# A helical minibinder against an Smr domain-containing protein

The target is an Smr domain-containing protein from a Gemmatimonadota bacterium, and the sequence used may be a single domain of it. The binding site combines a helix bearing acidic and small hydrophobic side chains, nearby loops and the end of the chain.

Target sequence: MSTRQRWSGGIADPATEVDLRGQRADEAEMALCRALDGAAVADLRELRVIHGLGTGALRKRVSEVLARDARVEDFRAGRPGEGGHGVTVVRIR

Starting binder, 85 residues: DSQQEERELERQLQQLKDEAREYLENDDDDFGIILARIPRLIASIRTVNLSRRTRRKLLRKFRRFYRRIWWLYRARRRRRRRRRR

Here is the predicted structure of the unmutated complex.
Amino acid sequence: MSTRQRWSGGIADPATEVDLRGQRADEAEMALCRALDGAAVADLRELRVIHGLGTGALRKRVSEVLARDARVEDFRAGRPGEGGHGVTVVRIR
Amino acid sequence: DSQQEERELERQLQQLKDEAREYLENDDDDFGIILARIPRLIASIRTVNLSRRTRRKLLRKFRRFYRRIWWLYRARRRRRRRRRR
Repeated sequence: MSTRQRWSGGIADPATEVDLRGQRADEAEMALCRALDGAAVADLRELRVIHGLGTGALRKRVSEVLARDARVEDFRAGRPGEGGHGVTVVRIR
Repeated sequence: DSQQEERELERQLQQLKDEAREYLENDDDDFGIILARIPRLIASIRTVNLSRRTRRKLLRKFRRFYRRIWWLYRARRRRRRRRRR
């Protein structure tokens, strides 16, 4: 069994990032919670959350959700190569 | 023989991960089946023929997965109660 066959023959790998741009804040919160669920099941250490810059409303909602989720070790703004302030990088416990 | 035990335990962990992923995709809330299985596997890791280093590594992996599934289960139940209010 080839490496490609093992990887593609199972359940699809969960996303290491979630893109929330264009969503309303309530919708984005739900999508973020689903992405955290997926990351936990996949035993991921990090999740990249793309929220964009905009008015800052989405970024603020993301920070509020992450701050209260017990599964979150910490989170930070993305580095320039990671998407900068339009991205939040989440470290999962 | 010890390598066989390690491979089987790793296979069982991967199977649990695949089952949990399927439950998420189907919006299935019955993670209780998975939560009941993990403690039994942790108990077997303590007793089967493994080196000390391998046993410690596997316990760390299985306990982390158990904690994550437990938190996932509670988080999803809290969200469902919030929506019904």

All structures and binding outcomes here are computed predictions, with no affinity measurement behind them.

The starting binder meets the target with helices 1 and 3. Its Ala20, Leu24 and Phe65 gather around target Val41, while Leu24 and Leu72 rest against target Asp37. Binder Lys17, Arg64 and Arg68 form salt bridges with target Asp43, as Arg76 and Arg79 do with target Asp37. Every edit is to the binder, and each round starts from, and is compared with, the best design so far.

## Helix 3 and its neighbours on helix 1

Round 1, p.Arg67Gln + p.Leu72His, gives a large predicted loss. In helix 3, Arg67 originally hydrogen-bonds to the backbone of target Arg93, and Leu72 lies against target Asp37. The variant cannot be placed reliably on the target. Shorter glutamine may not reach that backbone, and a polar ring may fit poorly in leucine's place, but the effects cannot be separated.

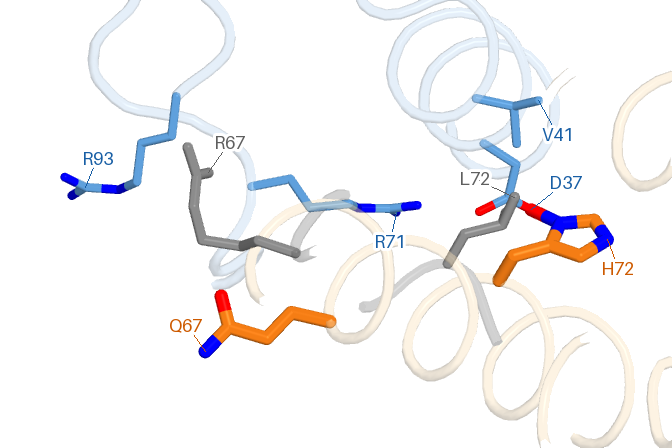
Binder edits p.Arg67Gln + p.Leu72His, with old side chains in gray, new ones in orange, and target Asp37, Val41, Arg71 and Arg93 in blue. Dashes in these pictures mark polar contacts in a single prediction; some don't hold up in repeat predictions, and the text doesn't count them.

In round 2, p.Leu24Glu + p.Arg68Leu is predicted to destabilize the complex severely. Leu24 on helix 1 normally covers target Asp37 and Val41, while Arg68 pairs with target Asp43 and hydrogen-bonds to the target backbone at Leu44, Ile92 and Arg93. No dependable binding geometry emerges. Leucine cannot make those polar bonds, and glutamate would put a negative charge beside an acidic residue and a hydrophobic one.

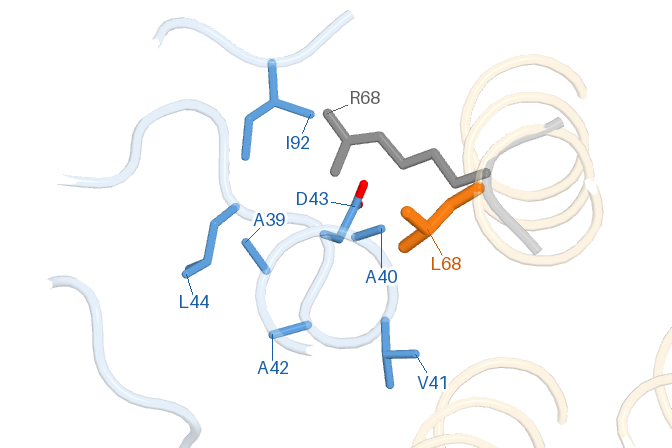
The p.Arg68Leu edit, overlaid on the earlier pose, near target Ala40, Asp43, Leu44 and Ile92.

Round 3 combines p.Arg68Gln + p.Leu72Phe + p.Arg76His, and the modelled interaction gets much weaker. The edits remove the helix 3 arginines that pair with target Asp43 and Asp37 from positions 68 and 76, and enlarge the leucine between them. The new contacts are uncertain, so reduced charge attraction and crowding both remain possible causes.

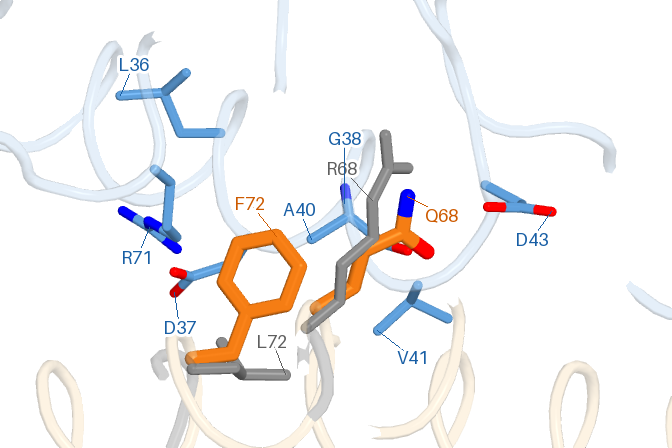
Edits p.Arg68Gln + p.Leu72Phe, superimposed on the earlier pose, with target Asp37, Ala40, Val41 and Asp43.

Round 4, p.Arg68Ala + p.Ala75Leu, is predicted to be harmless but brings no gain, so it is not kept. Ala68 still touches target Ala40 but gives up arginine's salt bridge and backbone bonds, and Leu75 only grazes target Asp37 and Arg71. Binder Lys17 stops packing against target Asp43. Binder Arg64 takes over from Arg67 in bonding to the backbone of target Arg93, which suggests that neighbouring arginines can partly compensate.

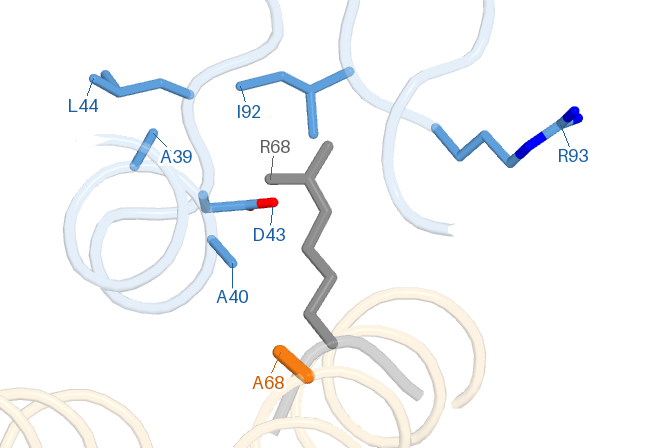
The p.Arg68Ala edit among target Ala40, Asp43, Leu44, Ile92 and Arg93.

With p.Leu72Phe + p.Arg79Trp, round 5 underperforms in silico. Both original residues meet target Asp37, Leu72 through packing and Arg79 through a salt bridge, and the variant has no well-defined placement. Removing Arg79 might ease repulsion from target Arg71, but the lost charge pair or the added aromatic bulk seems to cost more.

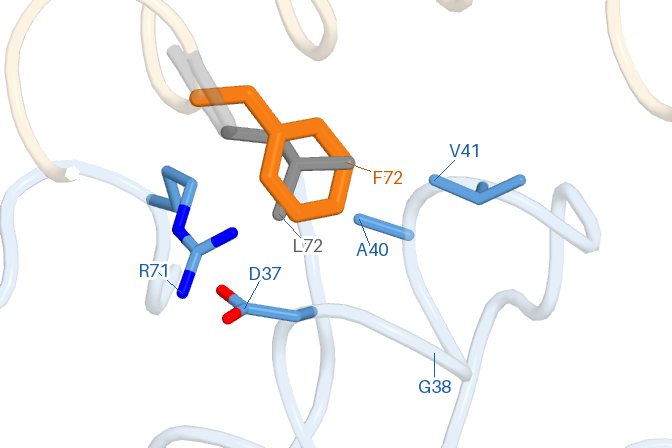
The p.Leu72Phe edit beside target Asp37, Ala40, Val41 and Arg71.

Round 6 introduces p.Glu22Met + p.Leu72Tyr + p.Arg79Gln and is predicted to be very harmful. Glu22 on helix 1 has no consistent target contact, whereas the other edits again alter residues facing target Asp37. The new arrangement is unresolved, but as in round 5, a ring at position 72 and a neutral residue at 79 are both suspects.

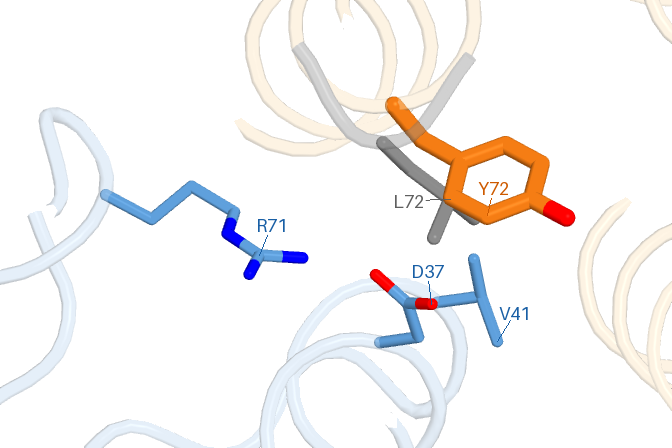
The p.Leu72Tyr edit with target Asp37, Val41 and Arg71.

In round 7, p.Lys17Ile + p.Trp71Tyr produces a steep predicted loss. Lys17 on helix 1 forms a salt bridge with target Asp43, and Trp71 on helix 3 leans on target loop residues Ala70 and Arg71. The variant finds no convincing position. Isoleucine cannot pair with aspartate and tyrosine offers less ring surface, so either edit could contribute.

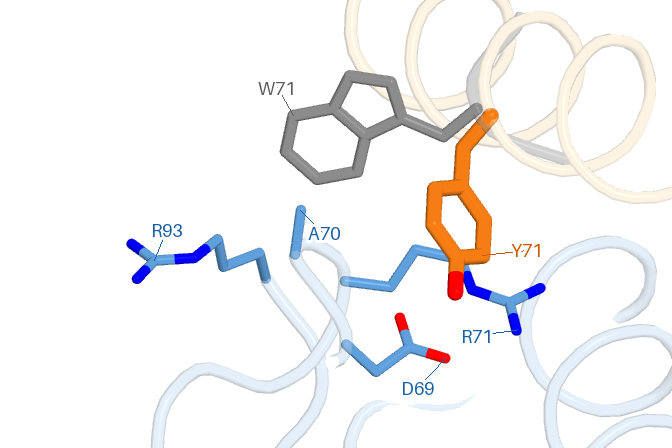
The p.Trp71Tyr edit, overlaid on the earlier pose, near target Asp69, Ala70, Arg71 and Arg93.

Round 8, p.Glu25Met + p.Arg68Gln, leaves the modelled interaction essentially unchanged, and the starting binder remains the best design so far. Met25 on helix 1 merely brushes target Arg6. Of the contacts made by Arg68, Gln68 retains only the backbone bond to target Arg93. Binder Arg64 again replaces Arg67 at that backbone and also settles against target Arg45. Since glutamine is tolerated here, the loss in round 3 probably involves position 72 or 76.

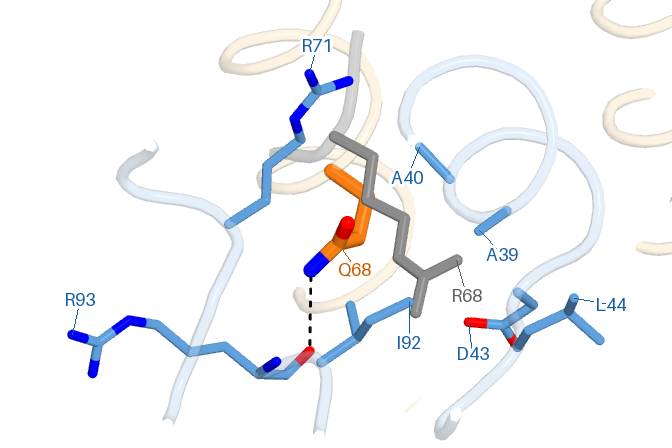
The p.Arg68Gln edit among target Ala40, Asp43, Leu44, Ile92 and Arg93.

## Around target Asp37, Arg71 and Asp43

Round 9, p.Arg37Asp + p.Ala75Arg, is predicted to stabilize the complex greatly, and both edits are carried forward. Ala75 on helix 3 scarcely reaches target Arg71, whereas the long, positive Arg75 forms a salt bridge with target Asp37, despite the like charge of Arg71 nearby. Binder Arg68 also gains a hydrogen bond to the backbone of target Ala40. The new bridge is a plausible cause, although the binder's own position 37, on helix 2 and without steady target contact before or after, could act indirectly.

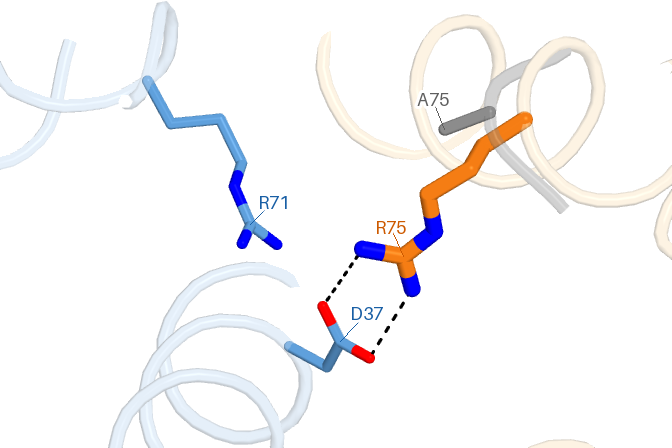
The p.Ala75Arg edit with target Asp37 and Arg71, the old binder superimposed on the new pose.

Round 10 adds p.Gln15Ala + p.Ser44Glu + p.Trp71Phe, outperforms the best design so far in silico, and replaces it. Position 15 on helix 1 and position 44 on helix 2 make no lasting target contact in either form. Phe71 lies against target Arg71 just as tryptophan does, so a smaller nonpolar ring appears sufficient. The contacts do not explain the gain.

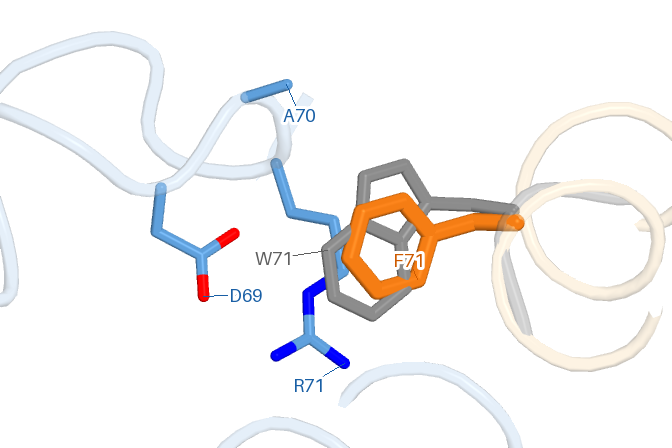
The p.Trp71Phe edit beside target Asp69, Ala70 and Arg71, with the old binder aligned to the new pose.

In round 11, p.Lys17Arg + p.Glu22Leu is predicted to be helpful, and both edits are retained. Arg17 preserves lysine's packing and salt bridge with target Asp43, while position 22 still has no regular partner. Arginine's broad, flat charged group may suit the carboxylate better, or leucine may favor the helix, but neither edit is tested alone.

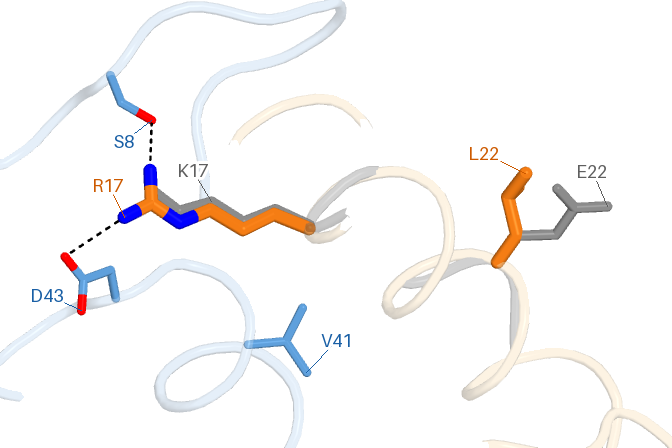
Edits p.Lys17Arg + p.Glu22Leu with target Ser8, Val41 and Asp43, the old binder overlaid on the new pose.

## The patch at target Val41 and the periphery

Round 12 tests p.Leu16Phe + p.Asp18Arg + p.Leu72Thr, and the modelled interaction becomes far weaker. On helix 1, Leu16 has no steady contact and Asp18 only skims target Gly10, whereas Leu72 sits against target Asp37. The variant's placement is unreliable. Threonine is shorter, more polar and less suited to a helix than leucine, making position 72 a likely but unproven cause.

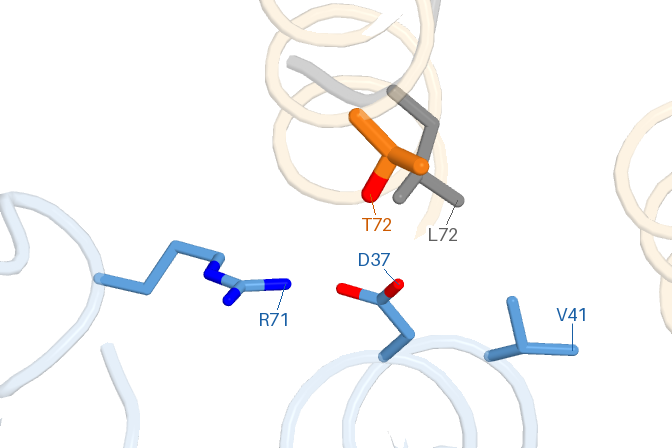
The p.Leu72Thr edit, aligned to the earlier pose, with target Asp37, Val41 and Arg71.

Round 13, p.Leu24Val + p.Arg68Ser + p.Leu72Thr, underperforms by a wide margin in silico. The leucines together cover target Asp37 and Val41, and Arg68 by now bonds to the target backbone at Ala40, Leu44, Ile92 and Arg93. Every replacement is shorter, and no trustworthy complex results. Because position 68 tolerates shortening in rounds 4 and 8, lost leucine packing is the likelier explanation.

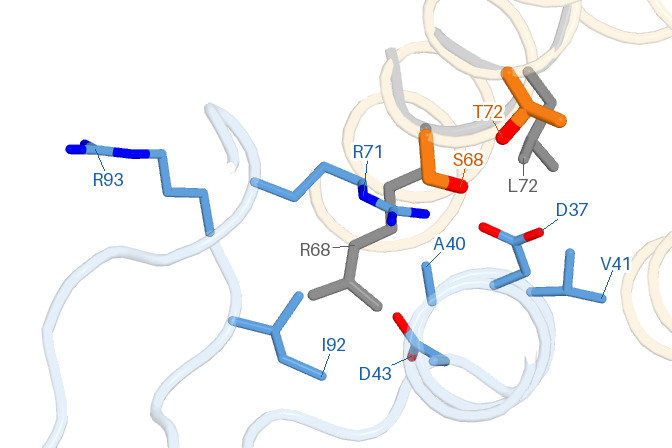
Edits p.Arg68Ser + p.Leu72Thr, overlaid on the earlier pose, near target Asp37, Ala40, Val41, Asp43 and Arg93.

In round 14, p.Gln14His + p.Ile69Val brings a large predicted loss. Gln14 on helix 1 lightly touches target Gly10, and Ile69 on helix 3 lightly touches target Val41; neither replacement holds a steady contact. Elsewhere, binder Asp18 and Leu22 now meet target Ile11, and binder Arg21 bonds to the backbone of target Ala12. These additions may reflect a shift of helix 1, but the contacts do not account for so large a loss.

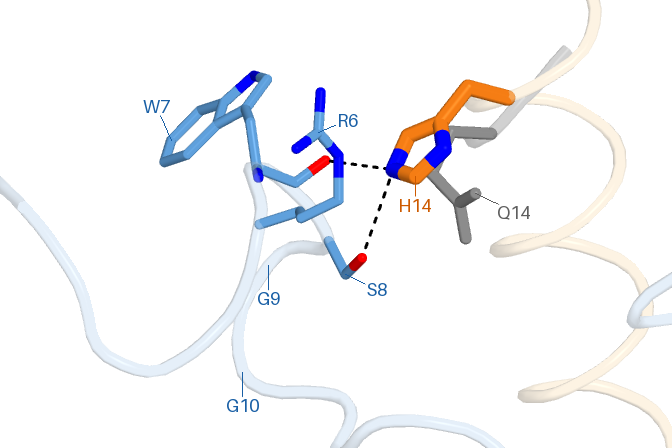
The p.Gln14His edit beside the target segment from Arg6 to Gly10.

Round 15, p.Leu16Phe + p.Asn26Ala + p.Ile33Glu, is predicted to destabilize the complex sharply. The original residues, in helix 1, a loop and helix 2 respectively, have no consistent target contact, and the variant has no clear binding mode. Interface contacts offer no explanation. The binder's own fold may suffer, for example if glutamate puts a charge between its helices.

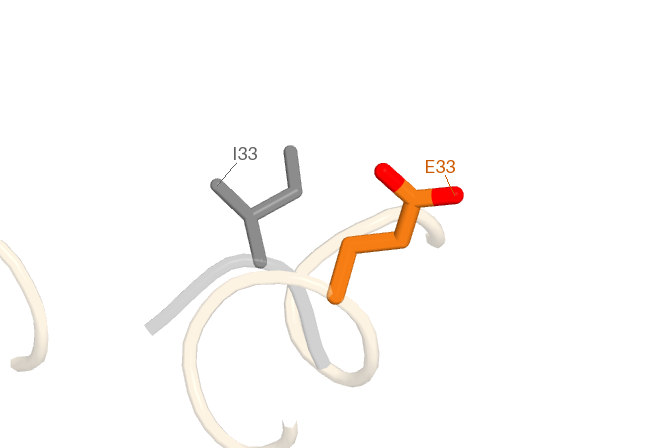
The p.Ile33Glu edit, superimposed on the earlier pose, with no target residue close enough to draw.

In round 16, p.Leu24Thr + p.Ile69Glu is predicted to be highly harmful. Leu24 rests on target Asp37 and Val41, and Ile69 sits at the edge of that valine. The variant cannot be positioned with confidence. Polar and charged replacements plausibly disrupt the hydrophobic surroundings of the valine, consistent with the earlier losses involving either position.

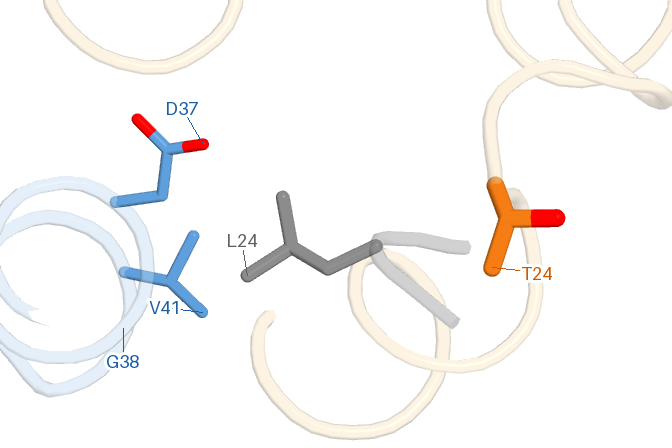
The p.Leu24Thr edit, overlaid on the earlier pose, with target Asp37, Gly38 and Val41.

## The whole interface

The best design overall comes from round 11 and far outperforms the starting binder in silico. It carries p.Gln15Ala + p.Lys17Arg + p.Glu22Leu + p.Arg37Asp + p.Ser44Glu + p.Trp71Phe + p.Ala75Arg, and its interface is predicted with confidence.

Final binder sequence: DSQQEERELERQLQALRDEARLYLENDDDDFGIILADIPRLIAEIRTVNLSRRTRRKLLRKFRRFYRRIWFLYRRRRRRRRRRRR

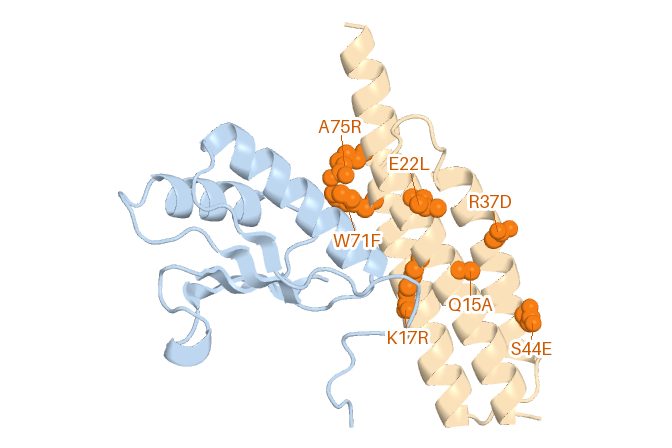
The final complex, with the target in pale blue, the binder in pale orange and side chains that differ from the start as orange spheres.

The predictions favor a binder with an aliphatic centre flanked by positive charges. Binder Ala20, Leu24 and Leu72 cover the target helix at Val41 and Asp37, with Ile69 alongside. Every variant altering position 24, 69 or 72 gives a predicted loss, though always in company with other edits. Around this centre, the favored design pairs Arg17 and Arg64 with target Asp43 and Arg75 with target Asp37, and lays the ring of Phe71 against target Arg71. Binder Arg67 and Arg68 donate hydrogen bonds to the target backbone, yet alanine or glutamine at 68 can be tolerated in the starting design, so a well-connected residue is not necessarily indispensable.

The predictions argue against aromatic or polar replacements for Leu72, shorter or acidic side chains at 24 and 69, and loss of the positive charge at 17. Positions away from the target also call for care, since edits confined to them can bring a large predicted loss.